Engineer: The target is a hotdog fold thioesterase from Arcobacter, possibly one domain of it: MEIWKKKFTLEEINESSKNTATENLEIVITKLTENSLEGQMPVNEKTCQPKGILHGGASALMIETLGSFAGYLAAPINDGIVGIEINANHIAGVKKGNYVRGVATPLHIGKTTHVWEVKIYENDTNKLCCAGRITLAVIKEQI

The starting minibinder is: SDDSPEKQRKKRRLLRRIKRAYPNASQETKDAAEAILLGEDATEEDVRTLRLAILQGFLGFRGLKKFAKYTSNPTIKENLEEAVKAFDPDDQ

The two are predicted to dock like this:
Amino acid sequence: MEIWKKKFTLEEINESSKNTATENLEIVITKLTENSLEGQMPVNEKTCQPKGILHGGASALMIETLGSFAGYLAAPINDGIVGIEINANHIAGVKKGNYVRGVATPLHIGKTTHVWEVKIYENDTNKLCCAGRITLAVIKEQI
Amino acid sequence: SDDSPEKQRKKRRLLRRIKRAYPNASQETKDAAEAILLGEDATEEDVRTLRLAILQGFLGFRGLKKFAKYTSNPTIKENLEEAVKAFDPDDQ
Repeated sequence: MEIWKKKFTLEEINESSKNTATENLEIVITKLTENSLEGQMPVNEKTCQPKGILHGGASALMIETLGSFAGYLAAPINDGIVGIEINANHIAGVKKGNYVRGVATPLHIGKTTHVWEVKIYENDTNKLCCAGRITLAVIKEQI
Repeated sequence: SDDSPEKQRKKRRLLRRIKRAYPNASQETKDAAEAILLGEDATEEDVRTLRLAILQGFLGFRGLKKFAKYTSNPTIKENLEEAVKAFDPDDQ
């Protein structure tokens, strides 16, 4: 059974990120399954820390981004979301020149709150590099 | 357009409410909203722009329903009504 309440194509989702931090870090949403949302982010000069490995803050922004898109799509059609807490555990470095793949899955989709888990892997090896969560508040959309 | 003065006032009021609620909406969103409500040359791309505005936080679903209610362009109205049905199939 599909958890998504709002119907948007991947093209629409990615186009909505133009002129945002998501675009600046080159995060792209690549897949929706019945119960998960996936994205990719390159490890490059925009997303690296000085030693040439993925910046922990870029990983945290990826968690925020993937969890927020997933939460918005899963929320009722008249509701939006806003982030209230994010955490990240950085487990392994990823060298410049590689890609990471993030997968958002729901831990809780409630009437007033969501909790989404986001795991980030080095794309080619599937090595877990970061694991985190975002807690979202469900709010009523205005006009 | 053969809209009554009252309907024209409602369209302009809706545009002002959206611009006030979403002052940082992109110019593309503002232009699409105006074309749909006030223009005679609105296109399917304008409808797509409004759908993107929902993802961007510049419009809610209730706003999309009001655009469908107030547009005078029958092709655009049909497109908007289909978009509304995709989100809320129980519309009566």

Analyst: Every structure and effect on binding here is a computed estimate, not a measurement.

Engineer: Could Leu52 to Val, in the binder's third helix, weaken the interaction?

Analyst: Unlikely; it is predicted to strengthen it, and becomes the template. Leucine rests against the target's Glu12 and Glu15, while valine keeps both and adds Ser16, so a compact nonpolar group may sit better on that target helix. Elsewhere, the binder's Phe61 gains the target's Lys6 and Phe8, and its Arg17 replaces Ile18 and Tyr22 against the target's Ile143.

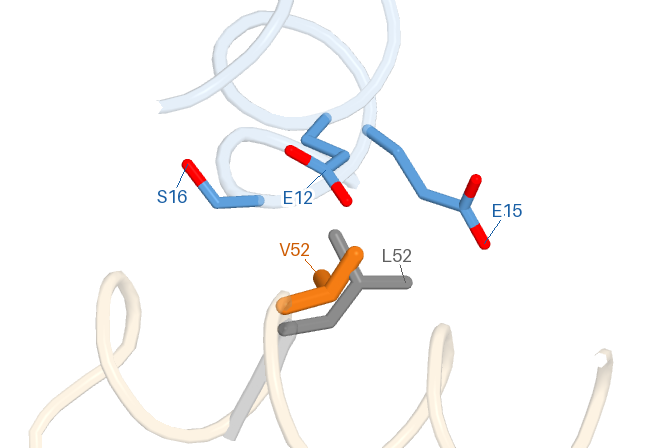
Leu52 to Val beside target Glu12, Glu15 and Ser16, with the old side chain gray, the new one orange and target residues blue. Throughout, dashed lines are the polar contacts of just the one model drawn; the text goes by what most predictions agree on, which may be fewer bonds.

Engineer: Is Phe61 to Tyr, in the fourth helix, predicted to strengthen or weaken binding?

Analyst: Neither; predicted binding stays about the same, so the template stands. Tyrosine keeps the target's Ile77 but gives up Lys6 and Phe8. A ring against Ile77 may be all this position needs.

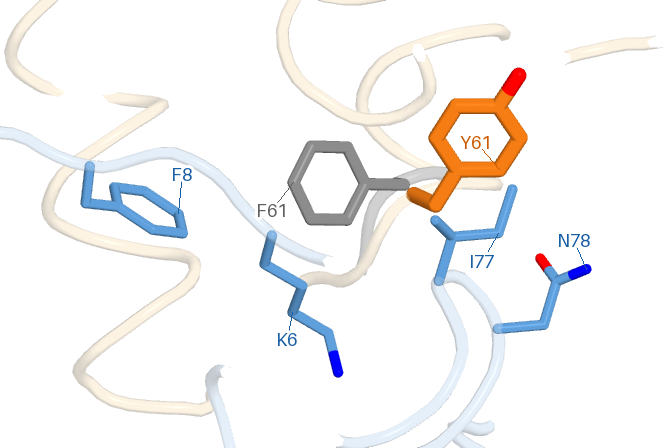
Phe61 to Tyr with target Lys6, Phe8, Ile77 and Asn78.

Engineer: Would Arg17 to Ile, Leu55 to Pro and Phe58 to Leu together help or hurt?

Analyst: Hurt badly, by the prediction. Leu55 nestles among the target's Phe8, Glu12, Ile13, Ser16 and Tyr72; proline loses Glu12 and Ile13 and could distort the third helix. Position 17 loses its hydrogen bond to the target's Gln142 backbone, while 58 stays peripheral. I suspect the proline, but it isn't isolated.

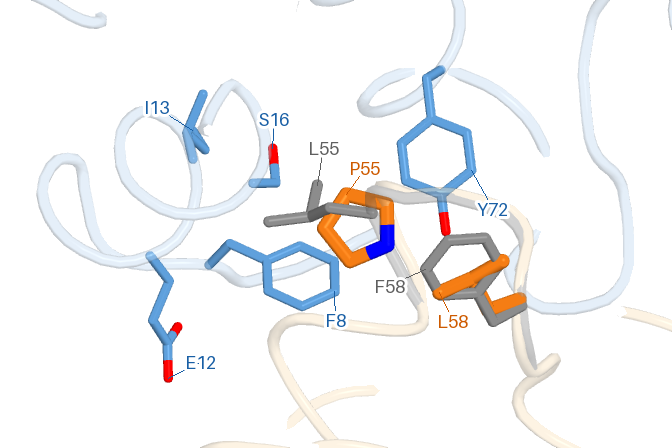
Leu55 to Pro and Phe58 to Leu with target Phe8, Glu12, Ile13, Ser16 and Tyr72.

Engineer: Where does Leu59 to Phe, in a binder loop, stand relative to the template?

Analyst: Predicted to be level with it, so it isn't kept. Leucine only grazes the target's Glu141 and Ile143. Phenylalanine leans properly on Ile143, but the binder's Leu14 loses that contact, perhaps an even trade.

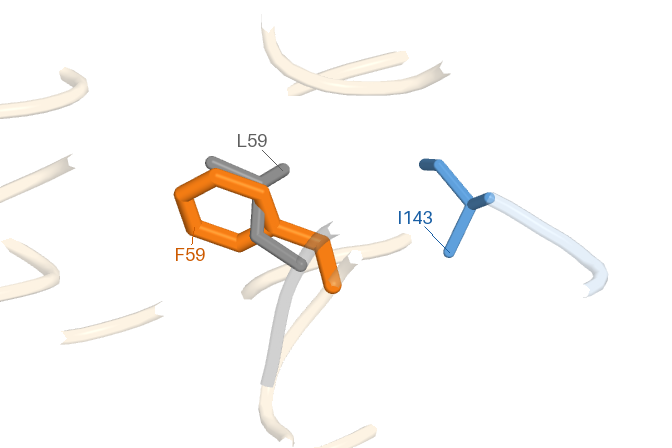
Leu59 to Phe with target Ile143.

Engineer: Could Val52 to Tyr weaken the interaction?

Analyst: Yes, it likely weakens it greatly. Tyrosine still meets the target's Glu12 and Glu15 but loses Ser16, and the binder's Arg48 loses its salt bridge to Glu15. New hydrogen bonds from the binder's Tyr22 to the target's tail don't compensate. The ring is probably too bulky between these helices.

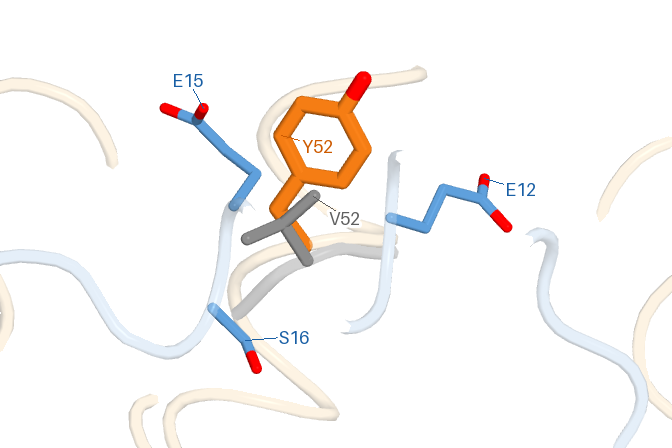
Val52 to Tyr with target Glu12, Glu15 and Ser16.

Engineer: Is Leu59 to Val expected to strengthen or weaken binding?

Analyst: Expected to weaken it. Valine, like leucine, only brushes the target's Ile143, but the binder's Leu14 and Arg17 lose that residue, and its Ile54 loses side-chain contact with the target's Tyr72. Since phenylalanine is tolerated, this loop may need a larger side chain to support its surroundings.

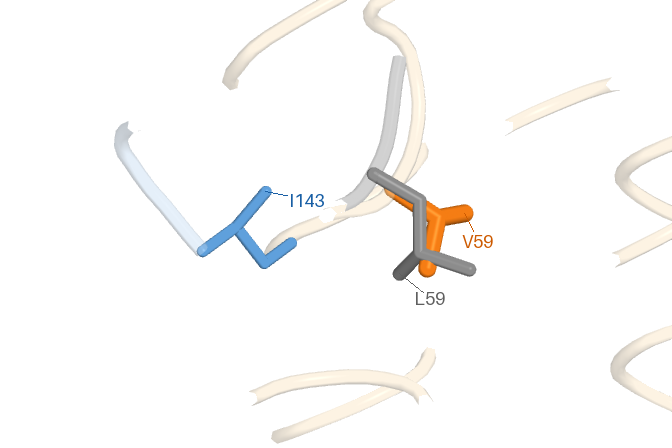
Leu59 to Val with target Ile143.

Engineer: Would Arg48 to Tyr, in the third helix, help or hurt?

Analyst: Help, in the prediction, and this is the new template. Arginine's salt bridge to the target's Glu15 gives way to a ring lying against Glu12 and Glu15. Exposed salt bridges often contribute little, so covering the glutamates' carbon stems may be worth more. The binder's Tyr22 also regains its hold on the target's Ile143, including a hydrogen bond to the backbone.

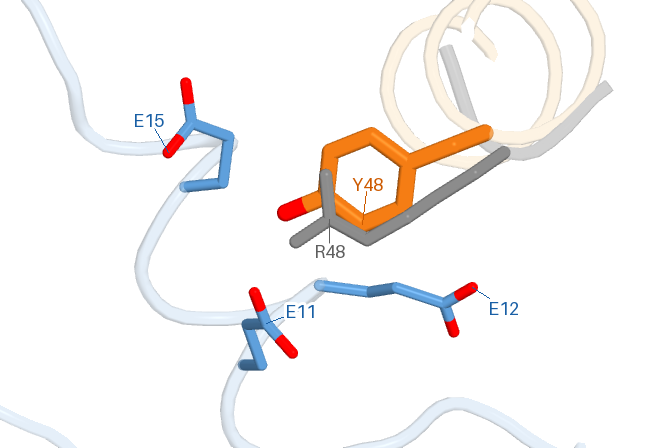
Arg48 to Tyr with target Glu11, Glu12 and Glu15.

Engineer: Where does Phe61 to Lys stand against that template?

Analyst: Far behind in predicted binding. The ring's contact with the target's Ile77 disappears, and lysine merely skims Asn78 and Ile143. The binder's Tyr22, Ile54 and Arg62 lose contacts too. A flexible, charged chain seems a poor replacement for a ring on this nonpolar spot.

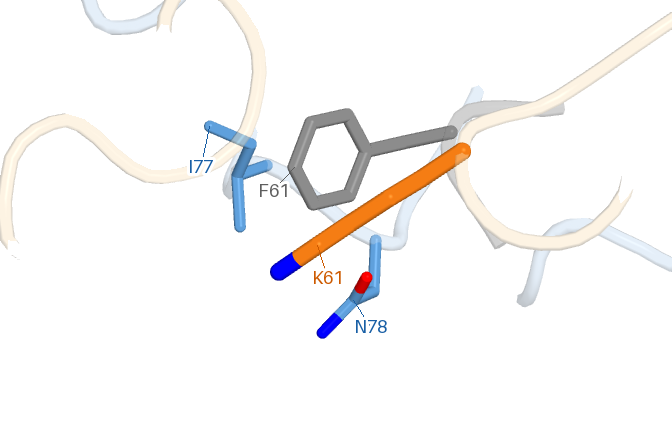
Phe61 to Lys with target Ile77 and Asn78.

Engineer: Could Arg51 to Lys, Ile54 to Phe and Lys66 to Arg together weaken the interaction?

Analyst: Yes, they likely weaken it sharply. Lys51 keeps the salt bridge to the target's Glu12 but loses arginine's contact with Phe8 and hydrogen bond to the Lys7 backbone. Phe54 shifts from the target's Tyr72 side chain toward Lys6 and Ile77, while position 66 remains marginal. Either the lost arginine or the added bulk could be responsible.

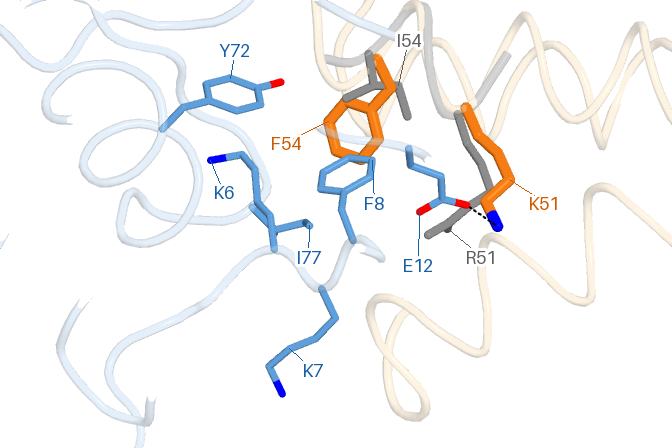
Ile54 to Phe and Arg51 to Lys with target Lys6, Lys7, Phe8, Glu12, Tyr72 and Ile77.

Engineer: Are Tyr48 to Lys, Ile54 to Gln and Phe61 to Tyr together predicted to strengthen or weaken binding?

Analyst: Predicted to weaken it. Lys48 leaves the target's Glu12 and Glu15 to pair with Glu11, and the binder's Arg51 loses its Glu12 salt bridge. Gln54 keeps the target's Phe8 and the backbone hydrogen bond to Tyr72, but not the side-chain contact there. Tyr61 is neutral alone on the earlier template, which points tentatively to the other two.

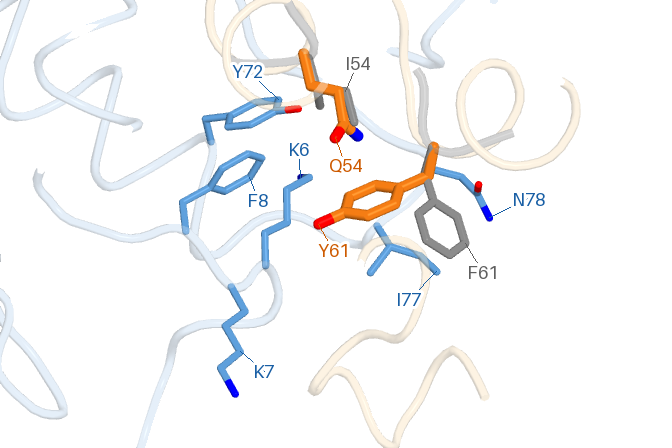
Phe61 to Tyr and Ile54 to Gln with target Lys6, Lys7, Phe8, Tyr72, Ile77 and Asn78.

Engineer: Would Gln56 to Tyr, in the third helix, help or hurt?

Analyst: It is predicted to hurt a great deal. Tyrosine keeps glutamine's contact with the target's Ser16 and adds hydrogen bonds to the backbone at Glu15 and Lys18, while the binder's Tyr22 loses its hydrogen bond to the target's Ile143. These contacts don't explain so large a drop.

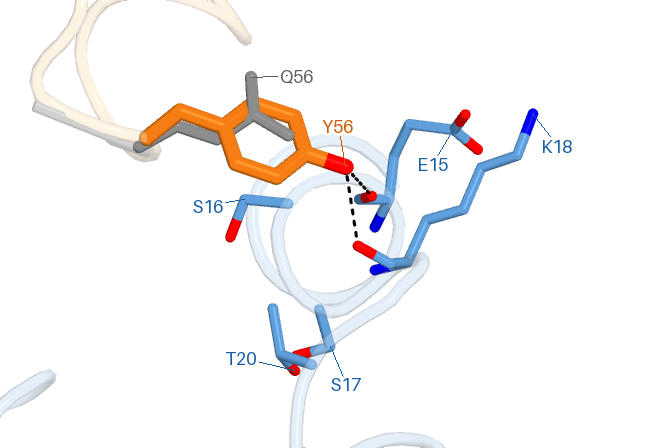
Gln56 to Tyr with target Glu15, Ser16, Ser17, Lys18 and Thr20.

Engineer: Where does Val52 to Thr stand relative to the template?

Analyst: Far behind, as modelled. Threonine keeps the target's Glu12 and Glu15 but loses Ser16. It has nearly valine's shape, with a hydroxyl replacing a methyl, so the position appears to need nonpolar character as well as small size.

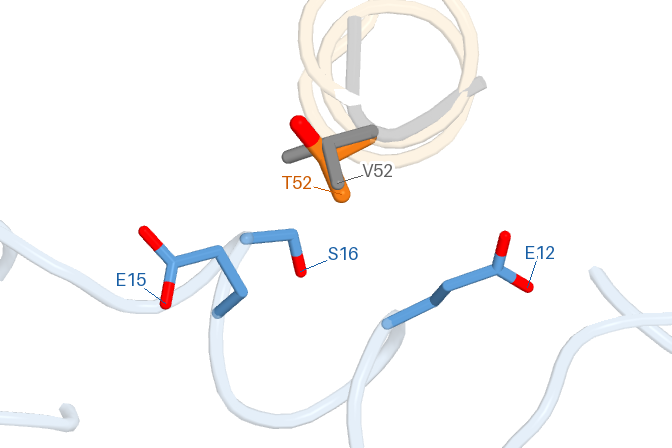
Val52 to Thr with target Glu12, Glu15 and Ser16.

Engineer: Could Thr29 to Ile, Ile54 to Met and Phe61 to Tyr together weaken the interaction?

Analyst: Unlikely; it should stay similar, and the template stands. Position 29, in the second helix, has no lasting target contact either way. Met54 keeps the target's Phe8 and the backbone hydrogen bond to Tyr72, though it leaves that ring, and Tyr61 still covers the target's Ile77.

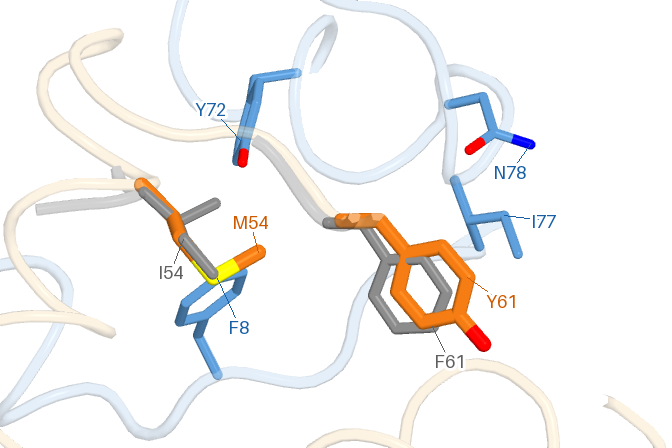
Phe61 to Tyr and Ile54 to Met with target Phe8, Tyr72, Ile77 and Asn78.

Engineer: Is Ile54 to Met alone expected to strengthen or weaken binding?

Analyst: Neither; predicted binding is about the same, so isoleucine stays. Methionine again holds the target's Phe8 and the Tyr72 backbone bond, suggesting that a flexible nonpolar chain suffices. The binder's Gln56 gains a hydrogen bond to the target's Ser16 backbone, while its Tyr22 loses the one to Ile143.

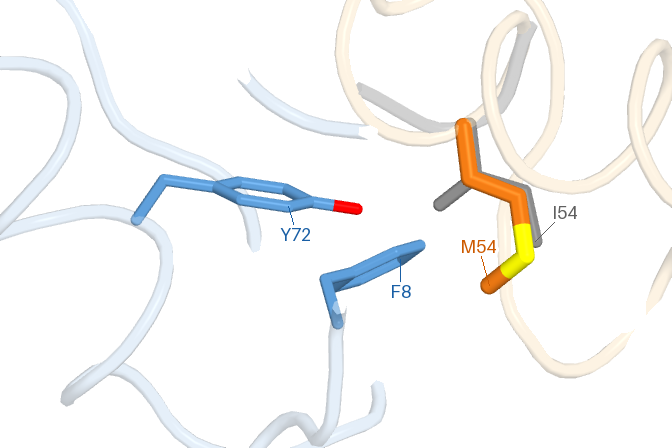
Ile54 to Met with target Phe8 and Tyr72.

Engineer: Would Leu55 to Glu, Phe61 to Thr and Gly63 to Lys together help or hurt?

Analyst: Hurt severely, by the prediction. The binder can't be placed reliably, so the new contacts are unknown. Glutamate would bring a negative charge beside the target's Phe8, Ile13 and Glu12, and threonine removes the ring from Ile77. Gly63, in the fourth helix, only grazes the target's Ile143 in the template. No single substitution can be blamed.

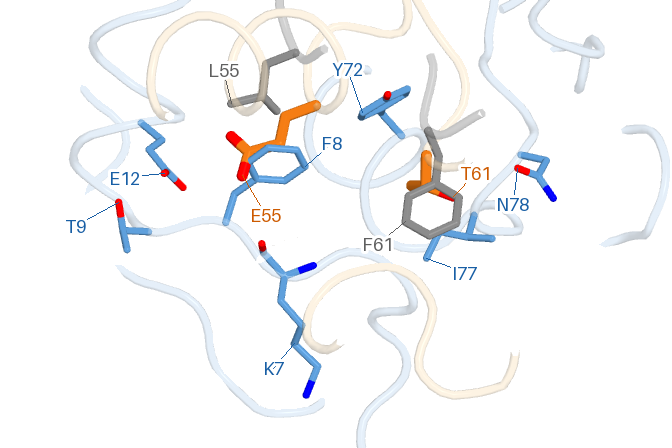
Leu55 to Glu and Phe61 to Thr, overlaid on the template's pose, with target Lys7, Phe8, Thr9, Glu12, Tyr72, Ile77 and Asn78.

Engineer: Where does the variant with Tyr22 to Leu, Arg51 to Phe and Phe61 to Tyr stand?

Analyst: Far behind the template in predicted binding. Leu22, in a loop, lets go of the target's Ile143. Phe51 still touches the target's Phe8 and Glu12, but can form neither the salt bridge nor the hydrogen bond to Lys7. Since Tyr61 is tolerated elsewhere, the losses at 22 and 51 are likelier causes.

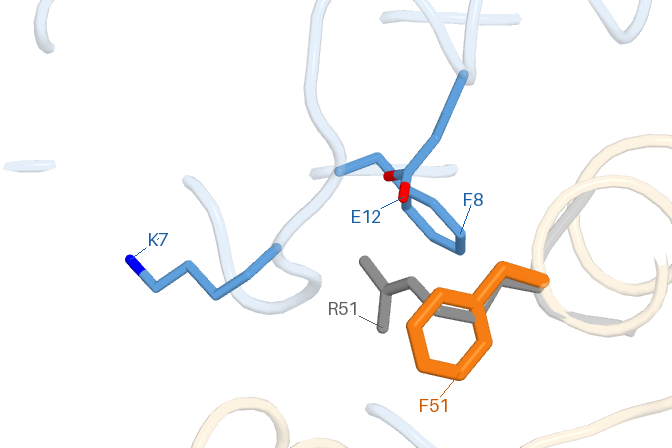
Arg51 to Phe with target Lys7, Phe8 and Glu12.

Engineer: Could Ala21 to Val, Phe87 to Thr and Asp90 to Glu together weaken the interaction?

Analyst: Unlikely; they should strengthen it, and all are kept. In the first helix, Val21 settles against the target's Ile143, which alanine hardly reaches. In the fifth, Thr87 keeps the target's Phe8 and adds a backbone-to-backbone hydrogen bond with Lys7, which the binder's Pro89 now touches too. The smaller side chain may let the backbones approach. Position 90 has no lasting contact before or after, and the credit can't be divided.

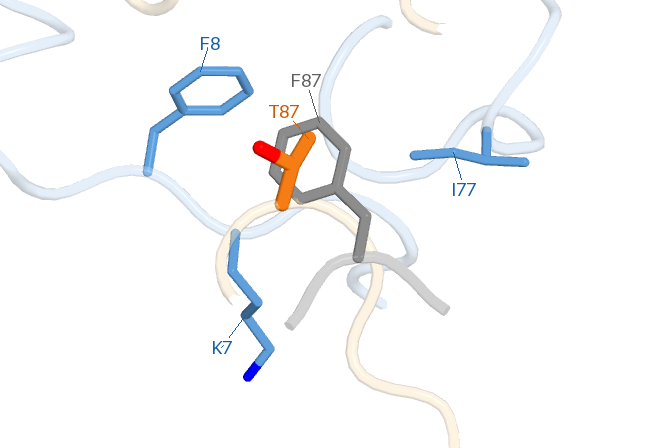
Phe87 to Thr with target Lys7, Phe8 and Ile77.

Engineer: Which design is best overall?

Analyst: That one, with a confidently modelled interface and predicted binding far better than the start. It carries Ala21 to Val, Arg48 to Tyr, Leu52 to Val, Phe87 to Thr and Asp90 to Glu: SDDSPEKQRKKRRLLRRIKRVYPNASQETKDAAEAILLGEDATEEDVYTLRVAILQGFLGFRGLKKFAKYTSNPTIKENLEEAVKATDPEDQ

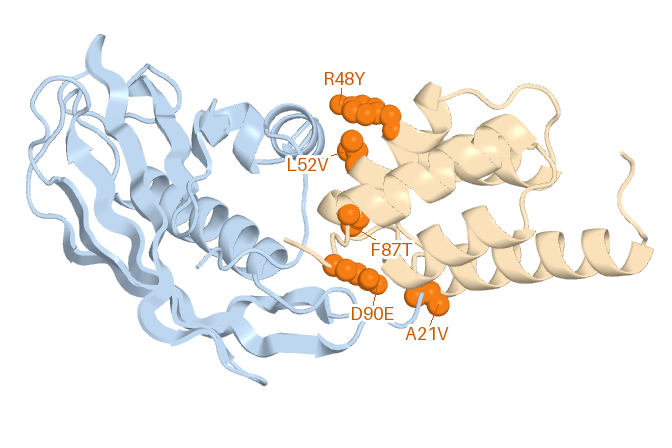
The final complex, with the target pale blue, the binder pale orange and side chains that differ from the start as orange spheres.

Engineer: What does this target want from a binder?

Analyst: The predictions favor a close-fitting third helix against the target's Phe8, Glu12, Glu15, Ser16 and Tyr72. In the binder, that means tyrosine at 48, small nonpolar valine at 52, isoleucine or methionine at 54, and glutamine at 56. Leu55 at the center and Arg51, which reaches both the target's Glu12 and its Lys7 backbone, look worth keeping, though neither is changed alone.

Around that helix, they favor phenylalanine or tyrosine at binder position 61 for the target's Ile77, and leucine or phenylalanine at 59. The best design also surrounds the target's Ile143 with residues including Ile18, Val21 and Tyr22, and bonds to the target's backbone through Gly60, Arg62 and Thr87.

They disfavor bulk or polarity at binder position 52, tyrosine at 56, valine at 59 and lysine at 61, and, less certainly, proline or charge at 55. Extra hydrogen bonds or salt bridges alone don't ensure better predicted binding; a snug nonpolar fit seems to matter more, even beside the target's glutamates.